Designing an antibody Fv against an archaeal metallopeptidase domain-containing protein

The starting design is an antibody Fv whose heavy chain (HC) and light chain (LC) rest on a largely helical surface of a metallopeptidase domain-containing protein from a Candidatus Bathyarchaeota archaeon. No experiment stands behind these structures or binding outcomes; all are predictions.

Target sequence: MKEIDIVECRRIFRKVKHTVKRIAGIERPSLTLAIQKLPPHIEAYHPVGTHYVVINRDLLSRIFSMTDSRETIESYLFPLLLHEYLHSFGFDENYTYHLTIEICSRVFGEDSLATHIAKYGVSSVIGRVESEENGRRSSVEVIGDLDLDNQSYIA

Starting design: VH: QVQLVQSGAEVKKPGASVKVSCKASGYTITKNLLHWVRQAPGQGLEWMGTILAKFDIINYAQKFQGRVSMTRDTSTSTVYMELSSLRYEDTAVYYCAREPDVVGGKYYGSSGDDLDYWGQGTLVTVSS VL: QSVLTQPASVSGSPGQSITISCTGTSSDIFEYNEVSWYQQHPGKAPKLMIYEVSKRPSGVSSRFSGSKSGNTASLTISGLQAEDEADYYCFSFASSSDYVFGGGTKLTVL

Co-folded model of the target and the binder:
């Protein structure tokens, strides 16, 4: 799996939203997943005042190239997306960090890969994502809950 | 051994409040979600809400929003459910039930809908 | 209103198999395998019989099995015994913020 699987990313984000709604009774259904080239040390972020959670494209490419396991891919992505989703409700960094760990522990288990990533970051498992020097294109691609699109995000 | 022991039966008048306790033993209440479920005489089970004790986060059932309050005291391993503005139709047995943690490491999670241990139930009678 | 519909009653003879259905209003209600089944004898707390569609807790007889197809979950009890006479409830997380129980099914063993 060398190519980013948008359907799987969308499925995992839906599961994040579902889980927060189930445990805490809150949701932001209008949030949309976007993929953008970011600096290597930024895995994902939620731009304040927007409807986006943005994932680092190089990180996604690395994750999908490393494994065919849906469970492993979910273990990498769920904590990253959950962390930013919780921020979107206005929770501060410390609260978000600890709540992310708690929810991952409940969903995947205290000793799970997802919980480890919630505690220590994805780089603790797969190392630093290689930066592309230059330049390339830094395109923003938007993945809706349902309808975005497509191959252009890979280009 | 996991046990959930609830407070004793109560008789209340319409308009009053009732606070039911659920004391956990054999596990740490901050490691699990706790659900409250009620059952009116001759009726089915009705979900009231959950509390994530570690973070004091509650998901209240829509029907009870504004009338129910769930709290905890981690030092005594006890969770509380308080129902206010009682009516005759609130006469029911009130249960607490545990949703356990996922045991062991997994790469793929479960839904977390397994209420594996239940309290003995607390009968609340609303009568004038 | 309940979003999980169960038959009000079912009956069977000792040794028979029976199935209790639990049907949701949405075609994807069980997408995350969030369905569990509870047995309740009169005057007692419910007991978990099946979770995550088809998993049995330790101590629950293999005569109890669960499955799903689309928006319907099913509990099957094979080799019916007198002690299986009880009320049975399905339980799931609905599309609202609420968990919901089915209305319950009274099983009578004749």
């Amino acid at each position: 799996m060398k190519e980013i699987d948008i359907v799987e990313c969308r499925r995992i984000f839906r599961k994040v939203k579902h889980t927060v709604k189930r445990i805490a009774g809150i949701e932001r259904p209008s949030l949309t997943l976007a993929i953008q080239k970011l600096p290597p040390h930024i895995e994902a972020y939620h731009p304040v005042g927007t409807h986006y959670v943005v994932i680092n494209r190089d990180l996604l490419s690395r994750i999908f190239s490393m494994t065919d396991s849906r469970e492993t891919i979910e273990s990498y992505l769920f904590p990253l997306l959950l962390h930013e989703y919780l921020h979107s409700f206005g929770f501060d960094e410390n609260y978000t960090y600890h709540l992310t760990i708690e929810i991952c522990s409940r969903v995947f288990g205290e000793d799970s890969l997802a919980t480890h990533i919630a505690k220590y970051g994805v780089s603790s498992v797969i190392g630093r994502v290689e930066s592309e020097e230059n330049g390339r294109r830094s395109s923003v691609e938007v993945i809706g809950d349902l309808d975005l699109d497509n191959q252009s995000y890979i280009a | 051994q996991v046990q959930l022991v609830q407070s004793g039966a109560e008789v209340k008048k319409p308009g009053a409040s009732v606070k039911v306790s659920c004391k956990a033993s054999g596990y740490t209440i901050t490691k699990n979600l706790l659900h409250w479920v009620r059952q009116a005489p001759g009726q089915g089970l009705e979900w009231m809400g959950t509390i994530l004790a570690k973070f004091d986060i509650i998901n209240y059932a829509q029907k009870f929003q504004g009338r129910v309050s769930m709290t905890r005291d981690t030092s005594t391993s006890t969770v509380y459910m308080e129902l206010s503005s009682l009516r005759y139709e609130d006469t029911a047995v009130y249960y607490c039930a545990r949703e356990p943690d996922v045991v062991g490491g997994k790469y793929y999670g479960s839904s977390g809908d397994d209420l594996d241990y239940w309290g003995q139930g607390t009968l609340v009678t609303v009568s004038s | 209103q309940s979003v999980l519909t169960q038959p009000a009653s079912v009956s069977g003879s000792p040794g028979q198999s029976i199935t209790i259905s639990c049907t949701g209003t949405s075609s994807d209600i069980f997408e995350y395998n969030e369905v569990s089944w509870y047995q309740q004898h009169p005057g007692k707390a419910p007991k978990l019989m099946i979770y995550e569609v088809s998993k049995r807790p330790s101590g629950v007889s293999s005569r109890f099995s669960g499955s799903k197809s689309g928006n319907t979950a099913s509990l099957t009890i094979s080799g019916l015994q007198a002690e299986d006479e009880a009320d049975y409830y399905c339980f799931s997380f609905a599309s609202s913020s609420d968990y919901v129980f089915g209305g319950g099914t009274k099983l009578t063993v004749l």

Numbering runs sequentially along each chain. Binder residues carry HC or LC, and all others belong to the target.

HC Glu99 forms salt bridges with Arg22 and Arg106, and HC Lys54 with Glu102. HC Phe55 lies against Tyr95, His98, Leu99 and Glu102. In the long CDR-H3 loop, HC Lys106 pairs backbones with Phe108, while HC Tyr107 and HC Tyr108 rest on Glu71. LC Tyr32, LC Phe93 and LC Tyr99 together cover Lys15, His18, Lys21 and Arg22. Each mutant is compared with the parent sequence, the best design so far.

1. With HC Gly105Asn/Tyr107Leu, is the binder predicted to become less sticky? No, about equally sticky, so the parent sequence stays. HC Leu107 gives up the tyrosine's contacts with Glu71 and Leu113, and HC Asn105 finds no lasting partner. HC Tyr108 gains hydrogen bonds to Glu8 and Arg70, which may offset the loss.

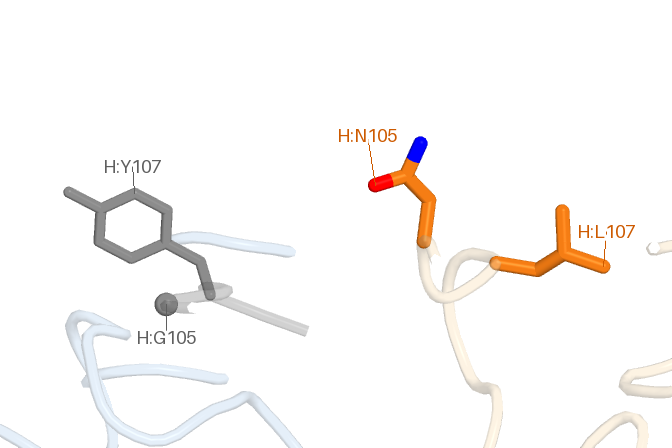
HC Gly105Asn/Tyr107Leu, with the old binder overlaid on the new pose, old side chains gray and new ones orange; target residues, blue elsewhere, are too distant to appear. These views use one predicted model apiece and draw its polar contacts as dashes; the description keeps to bonds found in a majority of the models.

2. Is predicted binding enhanced by HC Gly105Ser/LC Phe93Tyr? No, it is essentially unaltered, and neither change is kept. LC Tyr93 covers His18, Lys21 and Arg22 just as phenylalanine does, suggesting that either ring suits this patch. HC Ser105 settles against Ser112 without evident benefit.

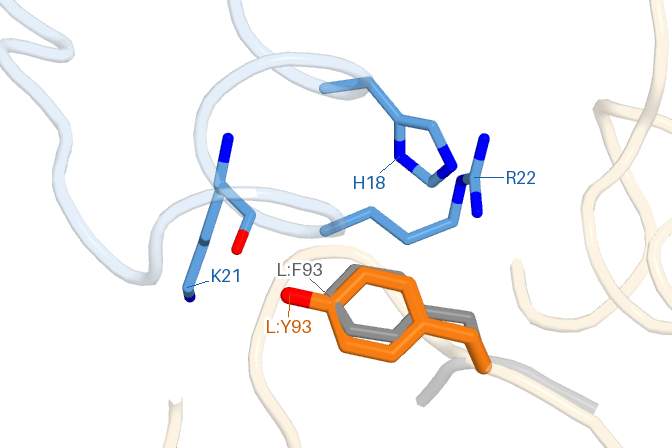
LC Phe93Tyr beside target His18, Lys21 and Arg22.

3. True or false: does HC Leu33Trp/Lys106Tyr leave predicted binding much the same? False; it deteriorates sharply. In the parent sequence, HC Leu33 leans on Arg106 and HC Lys106 hydrogen-bonds to the Phe108 backbone. The mutant cannot be placed reliably, so crowding by either new ring is only a possibility.

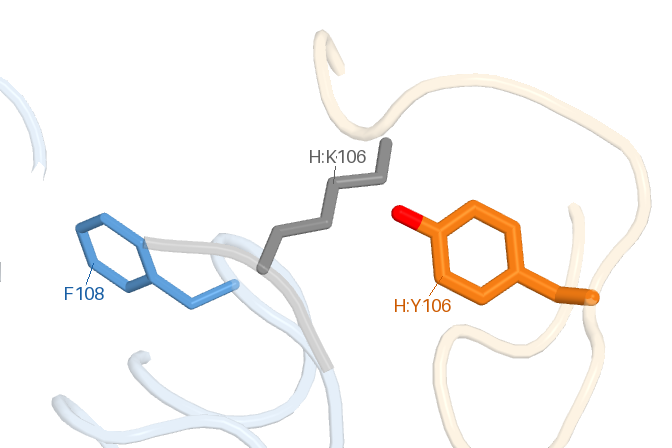
HC Lys106Tyr near target Phe108, overlaid on the earlier pose.

4. Does HC Lys31Arg/Glu99Asp with LC Glu34Asp loosen the modelled grip? Yes, greatly. HC Arg31 trades a backbone hydrogen bond to Arg106 for a salt bridge with Glu110, and HC Asp99 keeps its salt bridges. LC Asp34 still hydrogen-bonds to His18 but no longer packs against it, and LC Tyr99 loses its hydrogen bond to Arg22. The shorter acids may distort the fit, but HC Val102 and LC Tyr32 gain bonds, so the contacts do not fully explain the drop.

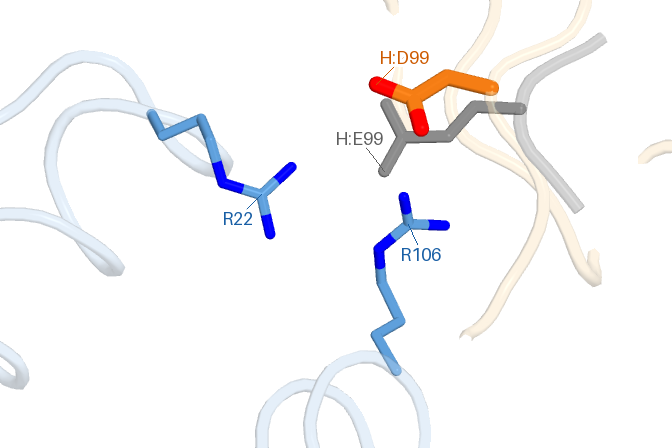
HC Glu99Asp with target Arg22 and Arg106.

5. Does HC Gly109Leu/LC Phe93Asp enhance computed binding? No, it is greatly diminished, and no dependable bound arrangement emerges. Aspartate removes the ring lying across His18, Lys21 and Arg22, while leucine adds bulk where glycine only grazes Val107. Either could be responsible, even though an acid might seem suited to those basic neighbors.

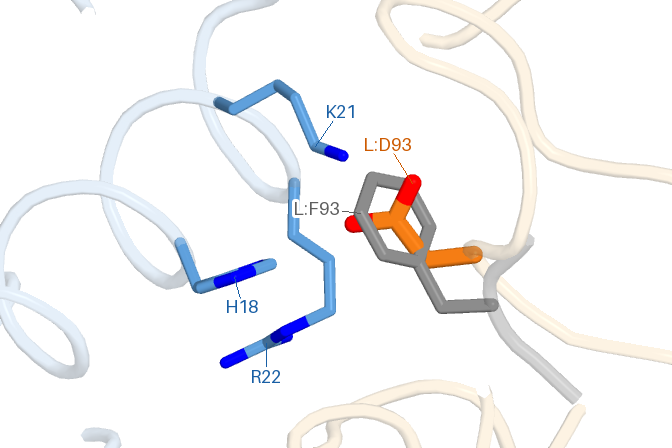
LC Phe93Asp with target His18, Lys21 and Arg22.

6. Is it true that HC Leu33Tyr/Phe55His alters predicted binding very little? No; it deteriorates severely, leaving the binder's position uncertain. Histidine is more polar than the phenylalanine resting on Tyr95 and Leu99. This mutant also shares an aromatic at HC position 33 with mutant 3, hinting at limited room near Arg106, though neither isolates that change.

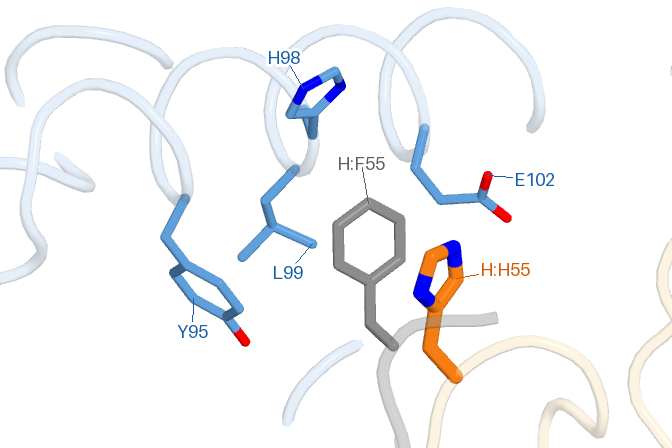
HC Phe55His with target Tyr95, His98, Leu99 and Glu102.

7. With HC Pro100Ile/Tyr107Leu/Tyr108Ser, is the binder expected to become less sticky? No, it becomes stickier, and this mutant is now the parent sequence. HC Leu107 retains the packing against Glu71 and Leu113 and adds a backbone hydrogen bond to Ser75. HC Ser108 hydrogen-bonds to Glu74, where tyrosine only packs. The HC Gly109 backbone now bonds to Lys15 and Glu74, and HC Ser110 to the Val107 backbone, while HC Ile100 makes no lasting contact. Smaller side chains and the loss of proline may let the loop seat more closely. HC Leu107 makes no such contacts in mutant 1, so context appears to matter.

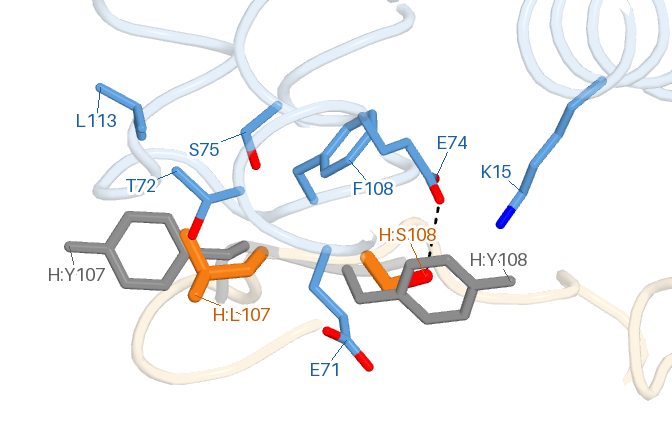
HC Tyr107Leu/Tyr108Ser among target Lys15, Glu71, Glu74, Ser75 and Leu113.

8. Is modelled binding enhanced by HC Gly105Asn/Ser108Asp? No, it is diminished. HC Asn105 touches Ser112, and HC Asp108 bonds to Lys15 through its backbone but abandons serine's contacts with Glu71 and Glu74. The loop's backbone bonds to Ser75 and Glu74 also disappear. Repulsion between the aspartate and those glutamates is a plausible cause.

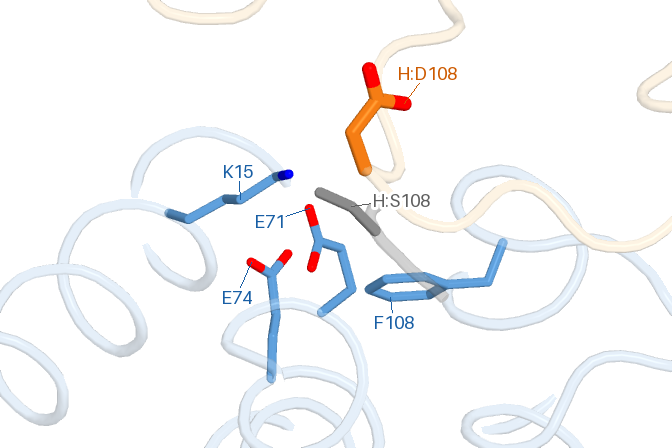
HC Ser108Asp with target Lys15, Glu71, Glu74 and Phe108.

9. True or false: does HC Glu99Ala/Leu107Phe/Gly109Leu make little difference to predicted binding? False; it falls steeply, with no trustworthy placement on the target. Alanine cannot preserve the salt bridge to Arg22, and the larger side chains may disturb the stretch that bonds to Lys15, Glu74 and Ser75. Their effects cannot be separated.

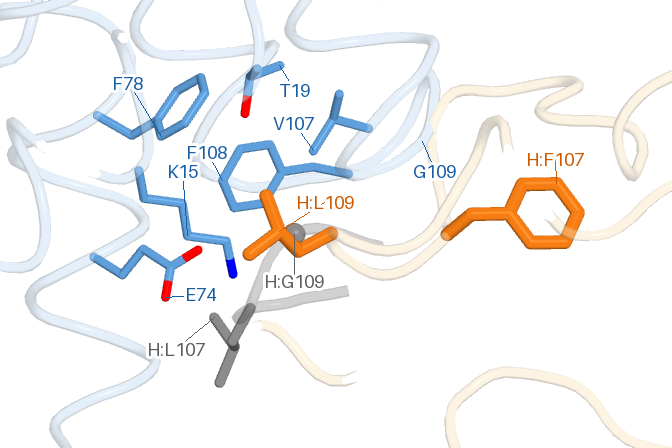
HC Leu107Phe/Gly109Leu overlaid on the earlier pose, near target Lys15, Glu74, Phe78, Val107 and Phe108.

10. Does HC Phe55Ile/Gly109Val weaken the predicted hold? No, it strengthens it, and both changes enter the parent sequence. HC Val109 keeps the backbone bond to Glu74 and nestles against Lys15, Phe78, Val107 and Phe108, apparently filling a largely nonpolar hollow that glycine leaves empty. HC Ile55 retains Leu99 and Glu102 but releases Tyr95 and His98, and HC Ile57 gains contact with Ile23. Together the changes seem to outweigh the loss of bonds from HC Ser108 to Glu74 and LC Glu31 to Arg14.

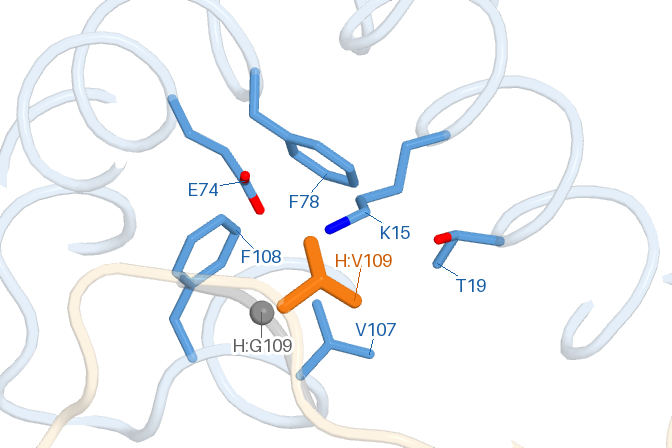
HC Gly109Val among target Lys15, Thr19, Glu74, Phe78, Val107 and Phe108.

11. Is computed binding enhanced by HC Leu107Tyr/Ser108Tyr/Gly112Asp? No, it is much diminished. HC Asp112 gains a salt bridge with Arg22, but HC Tyr107 loses the bond to Ser75 and HC Tyr108 only brushes Phe108. Backbone bonds from HC Lys106 to Phe108 and HC Val109 to Glu74 also vanish. The changes may unseat the loop, costing more than the new charge pair returns.

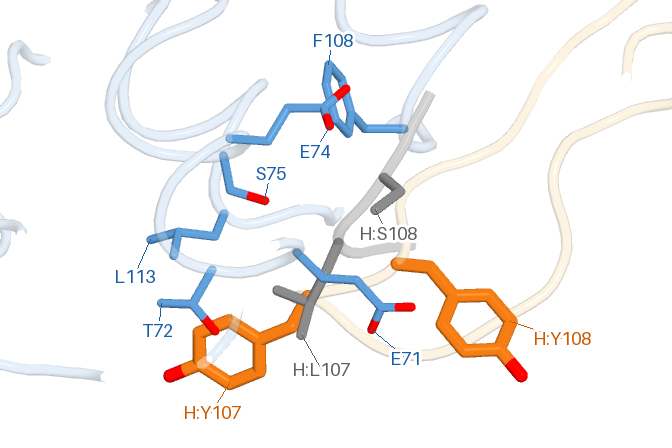
HC Leu107Tyr/Ser108Tyr with target Glu71, Thr72, Glu74, Ser75, Phe108 and Leu113.

12. Is it true that LC Ser95Gly/Tyr99Val hardly affects expected binding? No; it deteriorates greatly, and the bound arrangement is unresolved. LC Tyr99 both rests against Arg22 and hydrogen-bonds to it, and valine lacks its reach and hydroxyl. LC Ser95 has little contact in the parent sequence, although glycine there could loosen the loop.

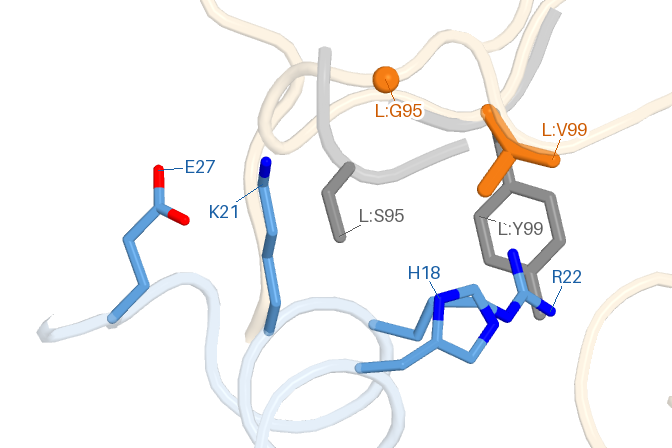
LC Ser95Gly/Tyr99Val with target His18, Lys21, Arg22 and Glu27.

13. With HC Ile55His/Ser108Val and LC Tyr32Val, is the binder predicted to be less sticky? Yes, far less. Its placement is too uncertain to show new contacts. Losing the LC Tyr32 ring over Lys15 and His18 may matter, as may putting a polar histidine beside Leu99. HC Ser108 has few interactions to lose, though valine could reshape its loop.

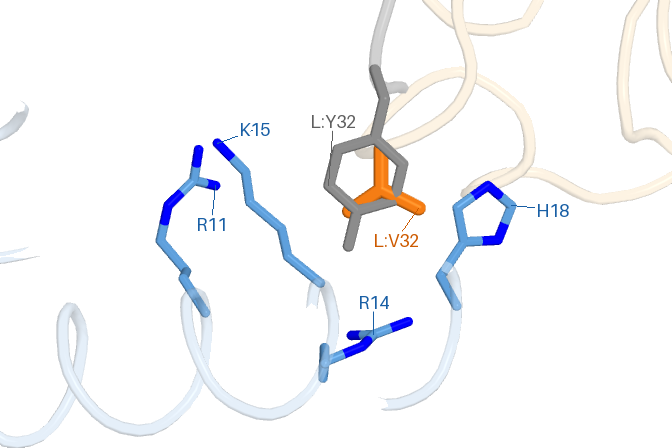
LC Tyr32Val with target Arg11, Arg14, Lys15 and His18.

14. Does HC Gly105Leu/Leu107Val enhance modelled binding? No, it is diminished. HC Leu105 reaches Asp111, and HC Val107 keeps Glu71 and the backbone bond to Ser75 but no longer meets Leu113. HC Val102 also loses contact with Phe108. Valine may be too short here, though the accompanying change could also shift the loop.

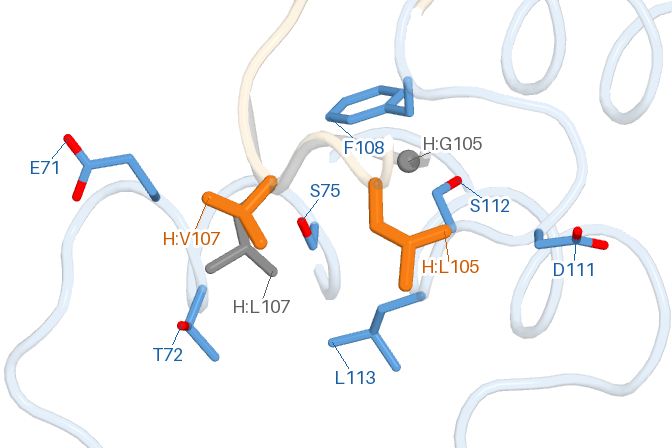
HC Gly105Leu/Leu107Val with target Glu71, Ser75, Asp111 and Leu113.

15. True or false: does HC Asn32Thr/Thr50Ile/Ile55Thr leave predicted binding much the same? True, and the parent sequence stays. HC Thr32 and HC Ile50 remain at the margins of contact. HC Thr55 keeps Glu102 but loses Leu99. Compensation may come from HC Asp56 hydrogen-bonding to Tyr95, HC Leu52 meeting Ile23 and HC Asn59 meeting Ala24.

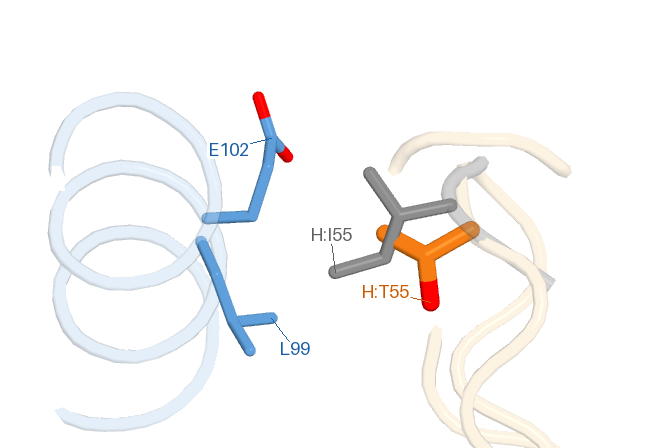
HC Ile55Thr with target Leu99 and Glu102.

The best design is mutant 10, which carries HC Phe55Ile/Pro100Ile/Tyr107Leu/Tyr108Ser/Gly109Val and the original LC. It is predicted to bind far better than the starting design, with a confidently modelled interface.

Final design: VH: QVQLVQSGAEVKKPGASVKVSCKASGYTITKNLLHWVRQAPGQGLEWMGTILAKIDIINYAQKFQGRVSMTRDTSTSTVYMELSSLRYEDTAVYYCAREIDVVGGKLSVSSGDDLDYWGQGTLVTVSS VL: QSVLTQPASVSGSPGQSITISCTGTSSDIFEYNEVSWYQQHPGKAPKLMIYEVSKRPSGVSSRFSGSKSGNTASLTISGLQAEDEADYYCFSFASSSDYVFGGGTKLTVL

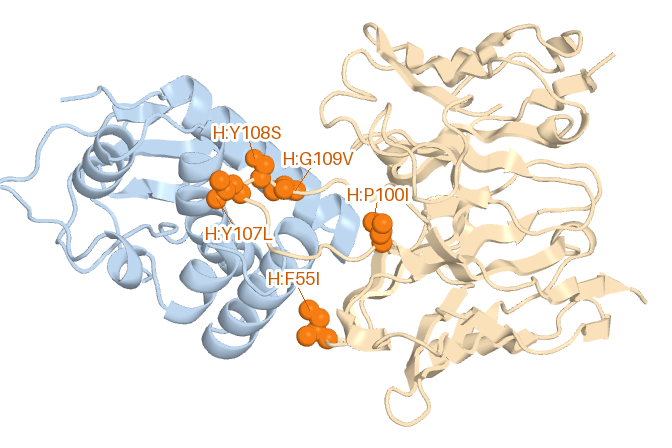
The whole final complex, with the target pale blue, the binder pale orange and side chains that differ from the start as orange spheres.

The predictions favor a CDR-H3 whose backbone can hydrogen-bond to target Glu74, Ser75, Val107 and Phe108. That fit goes with a leucine at HC 107 reaching Leu113, a small neutral residue at HC 108 and a compact nonpolar valine at HC 109 beside Phe78. Around Lys15, His18 and Arg22, they favor keeping HC Glu99, LC Glu34, LC Tyr32 and LC Tyr99, with phenylalanine or tyrosine at LC 93. HC Lys54 complements Glu102, while HC 55 accommodates phenylalanine, isoleucine or threonine.

Because every mutant combines changes, individual cautions remain inferences. The predictions disfavor aromatics at HC 33, histidine at HC 55, valine at HC 107, aspartate at HC 108, leucine at HC 109, and shortening the glutamates or removing the rings that face His18 and Arg22.